The target is the DUF2262 domain-containing protein from Tritonibacter aquimaris.

Target sequence: MCAPWHLLKRLFAAKNKTEFDVTATADQILARLSPDPQNDAVLQTSFTHQDLPVALRIDPDGGEMTEVLNIARELLQSIEDVQMRMLATASDGLLQSYNETWRCYSEQQADGSLHDVSNPVLTAQQFEAKLSLHTISLAGETLEFYYADADLFAGHQICVTAFDGLGLTRTHVELIG

Starting minibinder sequence: QRTRWYKVPLKTFENEDQIEDFVREIAAAYDYDDDEDEYDEKIEELTKFILEQRDKKDTIYIEIKTYDR

In silico complex, binder last:
């Protein structure tokens, strides 16, 4: 059986369709939500963004499920804009630290010698282009985007959090391991 | 699992707040067993260490373990 996103691509590749319905796409994603086997208070699914799978986790966090689902629908309908703003938030928080400290290190080789690494200085656009979104978590009004770091930070993930839902004005960036 | 030593140029830190921000940035690599009080103590300890070294050295090395993903 193909992965779910390959099946969705076949469904929307019909020659008689002239465009995809963005609202139906968000509704299709949300219709696939199911309880997380490890915590049935959390709903989860996956969808394709920029040709890569992204996990979506939704938790009402003591609030109403309809309220958190309304936020999730709006998020999915505006995912390209939200992604752009979350990436900018990540680079605003971490680009300077990468260029000044994380790009240079020494690593011990199998033969015991030390190998010095000095990676290139990155622009904000180059830094953002290296990050790969793999998980979105929405708990109440707390929105988290998890990025694989492409080894910019020793394999630690980057988590960009917005505490005001899709307002994206009360944000935090951190490395997590 | 690989061990890396990051060469931290101390002159780029203009004040203690920038040092603390950096320390919190790398804390995920050090903090496997903490409660909240132990975490804050480690942050304060490393921040003070870096601040103390800033007038003595141009650089220090910080050990970070990596994992293949």
């Amino acid at each position: 059986m193909c992965a779910p996103w390959h099946l969705l691509k076949r469904l929307f590749a019909a020659k008689n369709k002239t465009e995809f319905d963005v609202t139906a796409t968000a509704d299709q994603i949300l219709a696939r939500l199911s309880p997380d086997p490890q915590n049935d208070a959390v709903l989860q699914t996956s969808f394709t963004h920029q040709d890569l799978p992204v996990a979506l986790r939704i938790d009402p966090d003591g609030g109403e499920m309809t309220e958190v689902l309304n936020i999730a629908r709006e998020l999915l309908q505006s995912i390209e804009d939200v992604q752009m703003r979350m990436l900018a938030t990540a680079s605003d928080g971490l680009l300077q630290s990468y260029n000044e400290t994380w790009r240079c290190y020494s690593e011990q080789q199998a033969d015991g010698s030390l190998h010095d690494v000095s990676n290139p200085v990155l622009t904000a656009q180059q830094f953002e282009a290296k990050l790969s979104l793999h998980t979105i978590s929405l708990a109440g009004e707390t929105l988290e985007f998890y990025y694989a770091d492409a080894d910019l930070f020793a394999g630690h993930q980057i988590c960009v959090t917005a505490f005001d839902g899709l307002g994206l004005t009360r944000t935090h960036v951190e490395l997590i391991g | 699992q690989r061990t890396r030593w990051y060469k931290v140029p101390l002159k780029t830190f203009e004040n203690e707040d920038q040092i603390e921000d950096f320390v919190r940035e790398i804390a995920a690599a050090y903090d496997y067993d903490d409660d909240e009080d132990e975490y804050d103590e480690k942050i304060e300890e490393l921040t003070k260490f870096i601040l103390e070294q800033r007038d003595k050295k141009d650089t220090i090395y910080i050990e970070i373990k990596t994992y293949d993903r």

All structures and binding outcomes here are predictions from modelled interfaces, not measurements.

## Variant 1

On the binder's first strand, Trp5 touches target Gln108 and Leu114. In its first helix, Glu25 meets target Leu94, Ser97 and Leu175, while Tyr30 has no steady partner. What do Trp5Phe, Glu25Gln and Tyr30Arg do together?

Computed binding goes up, making this the working design. Gln25 hydrogen-bonds to target Trp102 as well as Ser97, Phe5 loses target Gln108, and Arg30 stays unengaged. A neutral amide may suit position 25's partly hydrophobic surroundings, though its effect is not isolated.

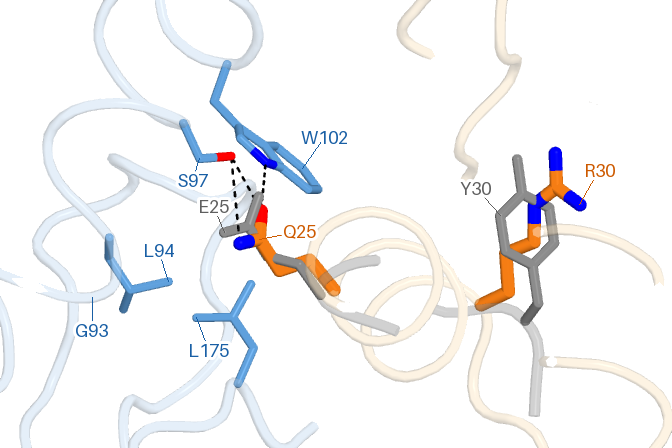
Glu25Gln and Tyr30Arg (old side chains gray, new orange), with target Leu94, Ser97, Trp102 and Leu175 in blue. Throughout, dashed lines are the polar contacts of just the one model drawn; the discussion ignores those that don't recur across predictions.

## Variant 2

Binder loop residue Arg2 pairs with target Asp151, strand residue Arg4 engages target Tyr105, Glu107 and Asp151, and helical Ala28 touches target Leu175. How do Arg2Tyr, Arg4Tyr and Ala28Pro fare?

The variant ranks far lower and cannot be placed reliably on the target. Lost salt bridges and a helix strained by proline are both plausible causes.

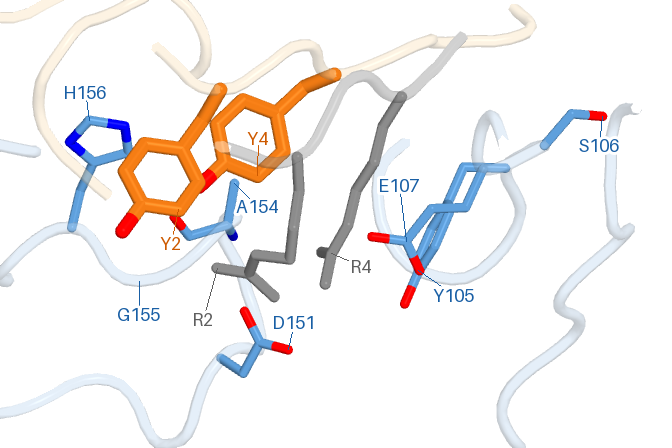
Arg4Tyr and Arg2Tyr overlaid on the earlier pose, with target Tyr105, Glu107 and Asp151.

## Variant 3

Binder Arg4 bridges the two target acids, Ala28 meets target Leu175, and helical Gln18 has no regular contact. What follows from Arg4Val, Gln18His and Ala28Ile?

The modelled interface deteriorates. Val4 still rests against target Tyr105 and Glu107 but lacks arginine's hydrogen bond and salt bridges, a likely cost. Neither His18 nor Ile28 engages steadily, and binder Gln25 loses target Leu175.

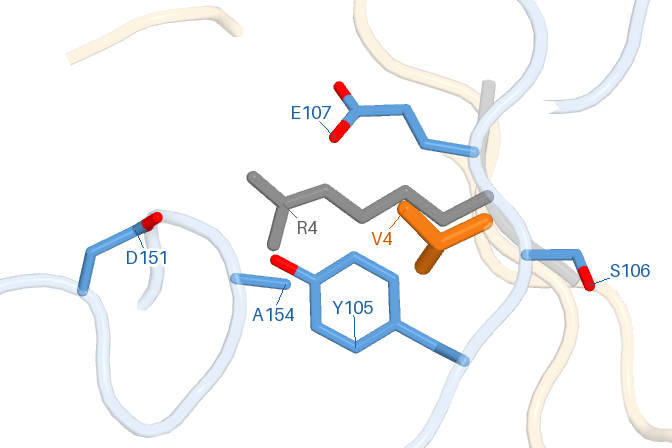
Arg4Val with target Tyr105, Glu107 and Asp151.

## Variant 4

Binder Phe5 lies against target Leu114 and shares a backbone hydrogen bond with target Ser106. Does the reversion Phe5Trp matter?

The ranking hardly moves, and Phe5 stays. Tryptophan keeps both contacts and regains target Gln108 to no evident benefit, suggesting that the first variant's gain came from its other substitutions.

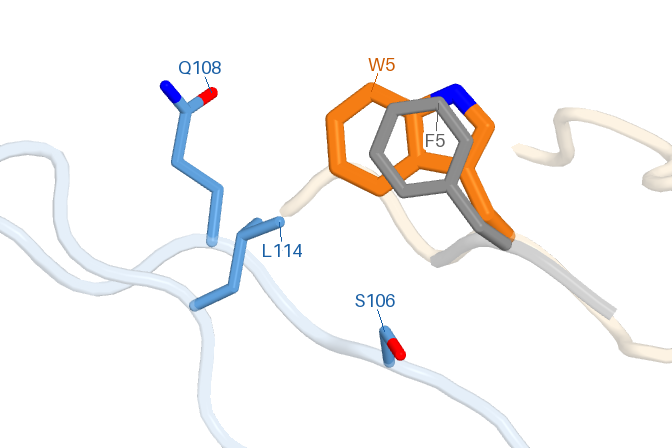
Phe5Trp with target Ser106, Gln108 and Leu114.

## Variant 5

Phe22, in the binder's first helix, leans on target Thr101. What is the effect of Phe22Leu?

Computed binding holds about level, so Phe22 remains. Leucine also reaches Thr101, implying that a sizeable hydrophobic side chain suffices without an aromatic ring.

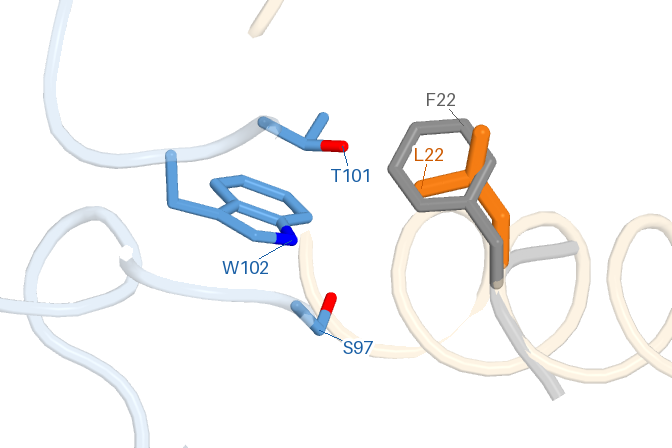
Phe22Leu with target Ser97, Thr101 and Trp102.

## Variant 6

Binder Arg2 pairs with target Asp151, Phe22 contacts target Thr101, and loop residue Asp31 grazes target His156 and Gly177. Where do Arg2Met, Phe22Tyr and Asp31Leu leave the design?

It ranks much lower, with no dependable bound arrangement. Tyrosine's hydroxyl may disturb hydrophobic packing, or the loops may miss their charges, but these effects cannot be separated.

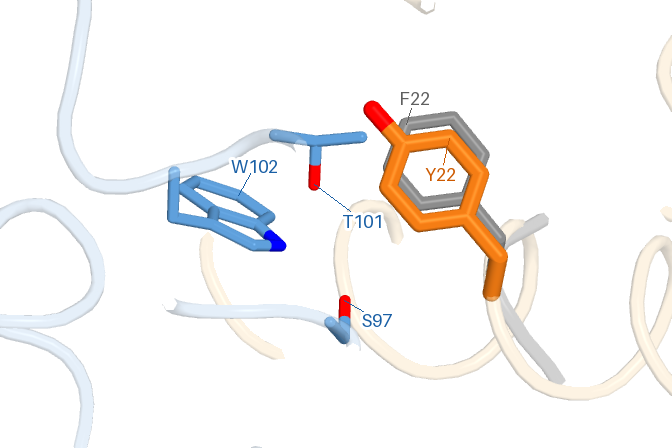
Phe22Tyr superimposed on the earlier pose, with target Thr101 and Trp102.

## Variant 7

Tyr67, in the binder's closing loop, has no lasting contact with the target. What does Tyr67Lys change?

The modelled interface improves, and Lys67 joins the working design. It forms a backbone-to-backbone hydrogen bond with target Ala154 and lies along Gly155, His156 and Gly177. A slender, flexible side chain probably lets the tail settle against these target loops.

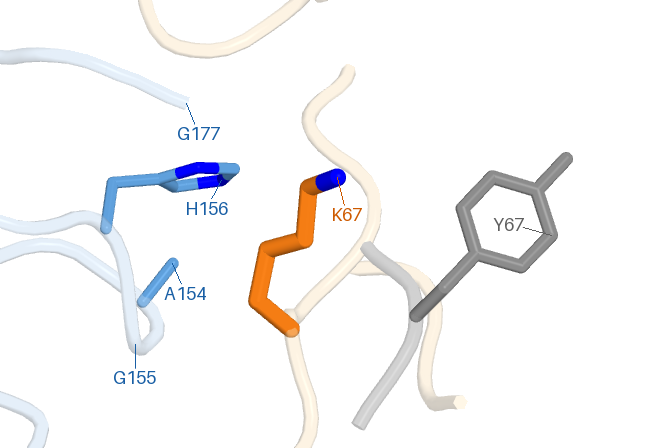
Tyr67Lys with target Ala154, Gly155, His156 and Gly177.

## Variant 8

Lys65, on the binder's second strand, makes a backbone hydrogen bond to target His156. Terminal Arg69 touches target Gln157 and bonds to the backbones of Gly155 and Gly177. How do Lys65Glu and Arg69Gln compare?

They rank about the same and are not adopted. Glu65 keeps the backbone bond, which needs no particular side chain. Gln69 retains target Gly155 and hydrogen-bonds to Asp149, apparently an even trade.

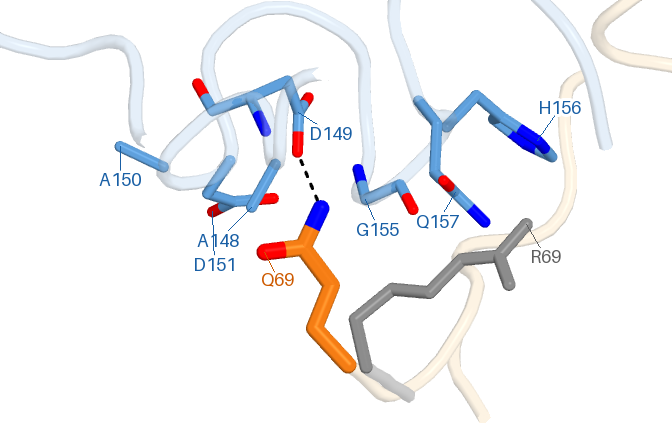
Arg69Gln with target Asp149, Gly155 and Gln157.

## Variant 9

Binder Arg4 pairs with target Glu107 and Asp151, Gln25 hydrogen-bonds to target Ser97 and Trp102, and loop residue Thr66 brushes target Glu107 and Ala154. What comes of Arg4Asn, Gln25Glu and Thr66Ser?

Computed binding goes down sharply, leaving the binder's placement uncertain. Asparagine cannot replace arginine's salt bridges, although either accompanying substitution could also contribute.

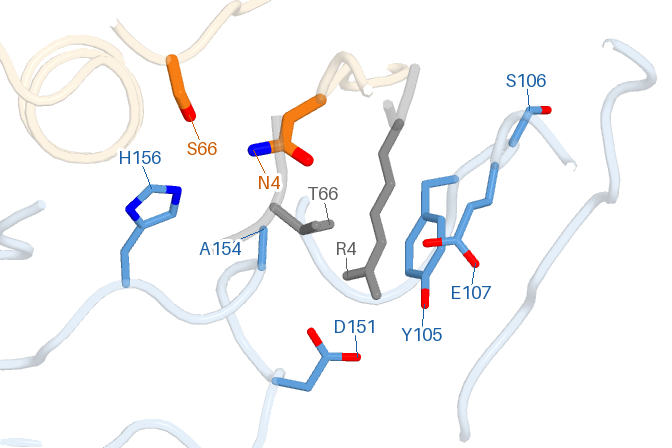
Arg4Asn and Thr66Ser laid over the earlier pose, with target Glu107, Asp151 and Ala154.

## Variant 10

Binder Phe5 contacts target Ser106 and Leu114, while Asp31 only skims target Gly177. What happens with Phe5Ile and Asp31Glu?

The variant ranks higher, and both substitutions carry forward. Ile5 keeps the same partners and Glu31 lightly touches target His156 and Gly177, so contacts explain little. Isoleucine's preference for strands may help.

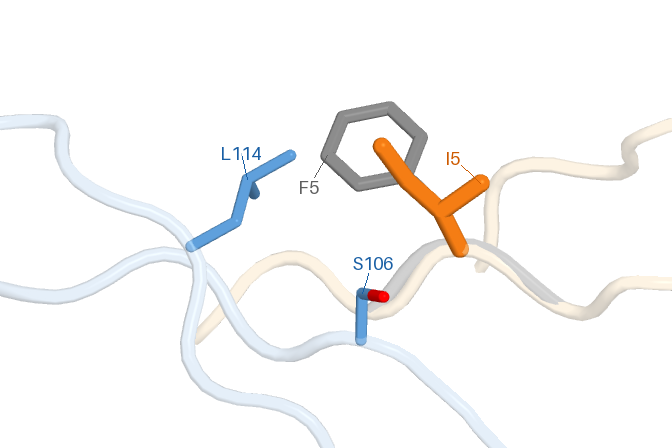
Phe5Ile with target Ser106 and Leu114.

## Variant 11

Binder Arg2 now rests against target Glu107, and loop residue Phe13 has no steady partner. Helical Ala29 touches target His156 and bonds to it through the backbone. How do Arg2Lys, Phe13Gln and Ala29Leu perform?

Computed binding goes up, and all three enter the working design. Lys2 forms a salt bridge with Glu107, while Gln13 stays unengaged. Leu29 switches to target Trp102, against which binder Val8 and Gln25 now also pack. Fuller enclosure of that ring may outweigh the lost His156 bonds, though no substitution is tested alone.

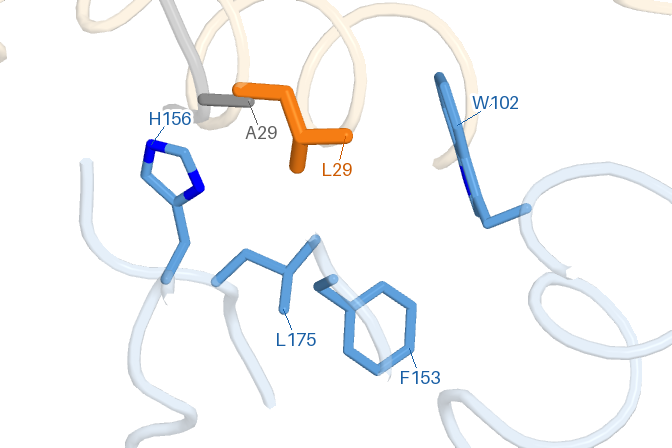
Ala29Leu with target Trp102, Phe153 and His156.

## Variant 12

Binder Lys2 pairs with target Glu107, while Gln25 and Leu29 press against target Trp102. What results from Lys2Arg, Gln25Glu and Leu29Ala?

The modelled interface deteriorates greatly. Arg2 keeps the salt bridge, Glu25 keeps both hydrogen bonds, and Ala29 touches target Trp102 and His156. However, binder positions 8, 25 and 26 stop packing against Trp102, although Ile64 starts. Looser enclosure, plus a charge beside the target's leucines, may explain the drop.

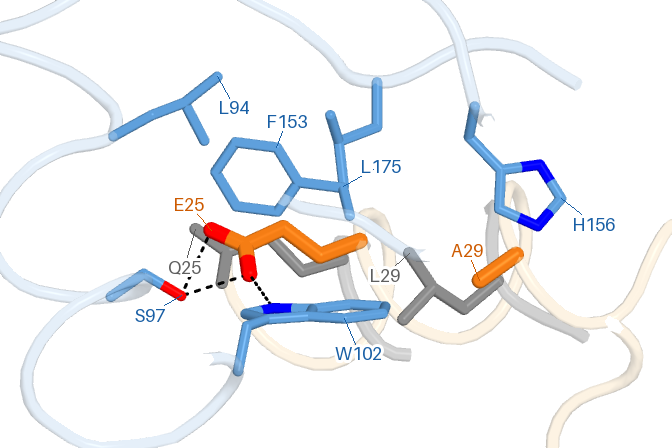
Gln25Glu and Leu29Ala with target Leu94, Trp102, His156 and Leu175.

## Variant 13

Binder Phe22 now only grazes target Thr101. How does the design respond to Phe22Ser?

It ranks far lower, and no trustworthy complex emerges. So faint a contact hardly explains this. Since leucine is tolerated in an earlier design, hydrophobic bulk here probably supports the binder's own fold.

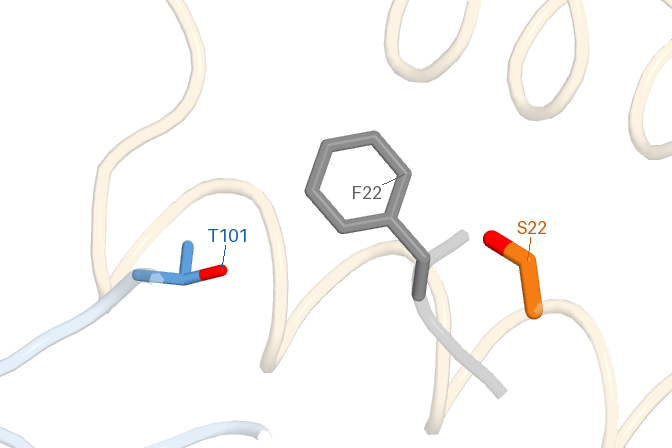
Phe22Ser overlaid on the earlier pose, with target Thr101.

## Variant 14

On the binder's first strand, Arg4 engages target Tyr105, Glu107 and Asp151, and Tyr6 touches target Trp102 and Tyr105. Helical Leu29 also meets Trp102. What do Arg4Thr, Tyr6Met and Leu29Tyr bring?

Computed binding goes down steeply, without a reliable docked structure. Removing the positive charge while reshaping two of Trp102's neighbours may disrupt both salt bridging and packing.

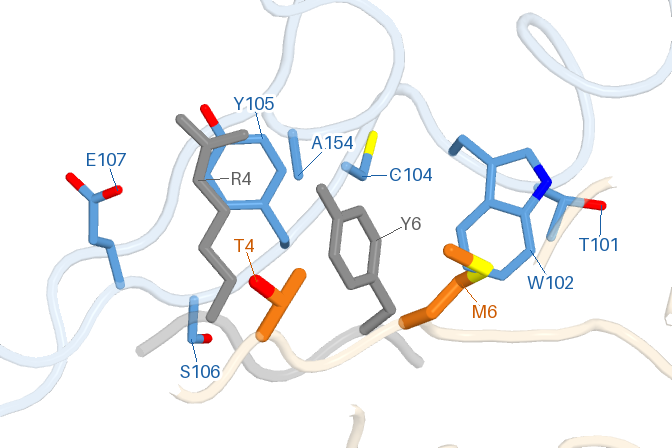
Arg4Thr and Tyr6Met placed on the earlier pose, with target Trp102, Tyr105 and Glu107.

## Variant 15

Thr66, in the binder's closing loop, makes glancing contact with target Glu107 and Ala154. What does the similarly shaped Thr66Val substitution do?

The variant ranks much lower, so Thr66 stays. Val66 sits against Ala154, and binder Arg69 gains a salt bridge to target Asp151, but binder Lys2 loses its bridge and Val8 leaves target Trp102. These mixed changes do not clearly explain the loss. Threonine's hydroxyl may help shape the loop.

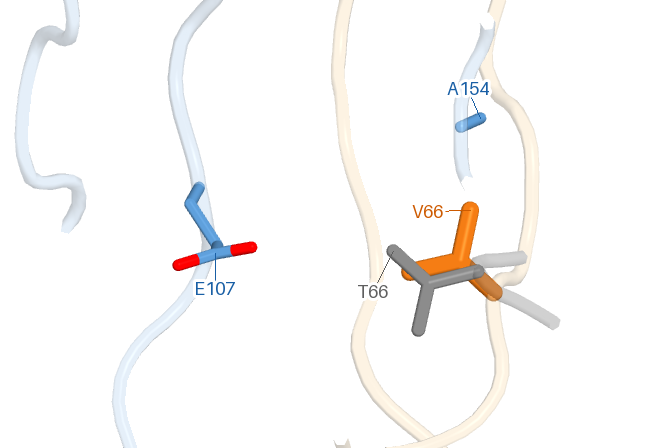
Thr66Val with target Glu107 and Ala154.

## What the predictions favor

Variant 11 is the best overall, ranking far above the start with a confidently predicted interface. It carries Arg2Lys, Trp5Ile, Phe13Gln, Glu25Gln, Ala29Leu, Tyr30Arg, Asp31Glu and Tyr67Lys.

Final sequence: QKTRIYKVPLKTQENEDQIEDFVRQIAALREYDDDEDEYDEKIEELTKFILEQRDKKDTIYIEIKTKDR

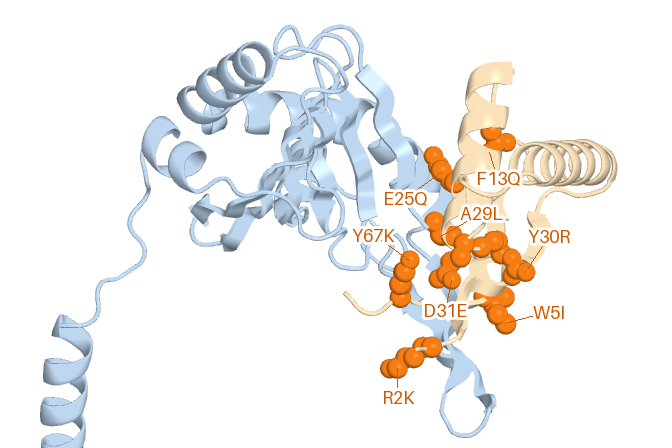
The final complex, with the target pale blue, the binder pale orange and substituted side chains as orange spheres.

The predictions favor surrounding target Trp102 with hydrophobic binder side chains: Tyr6, Val8, Ile26 and Leu29. Beside them, neutral Gln25 combines packing with hydrogen bonds to target Ser97 and Trp102. Positive binder residues suit the acidic patch, with Arg4 reaching target Glu107 and Asp151, and Lys2 reaching Glu107. Backbone bonds link binder Thr3 and Ile5 to target Gln108 and Ser106, with no ring needed at position 5, while flexible Lys67 joins target Ala154.

The clearest changes to avoid in the binder are serine in place of a large hydrophobic residue at 22 and valine in place of threonine at 66, despite their slight target contact. Replacing Arg4 or restoring Glu25 also consistently accompanies lower predicted binding, though always alongside other substitutions.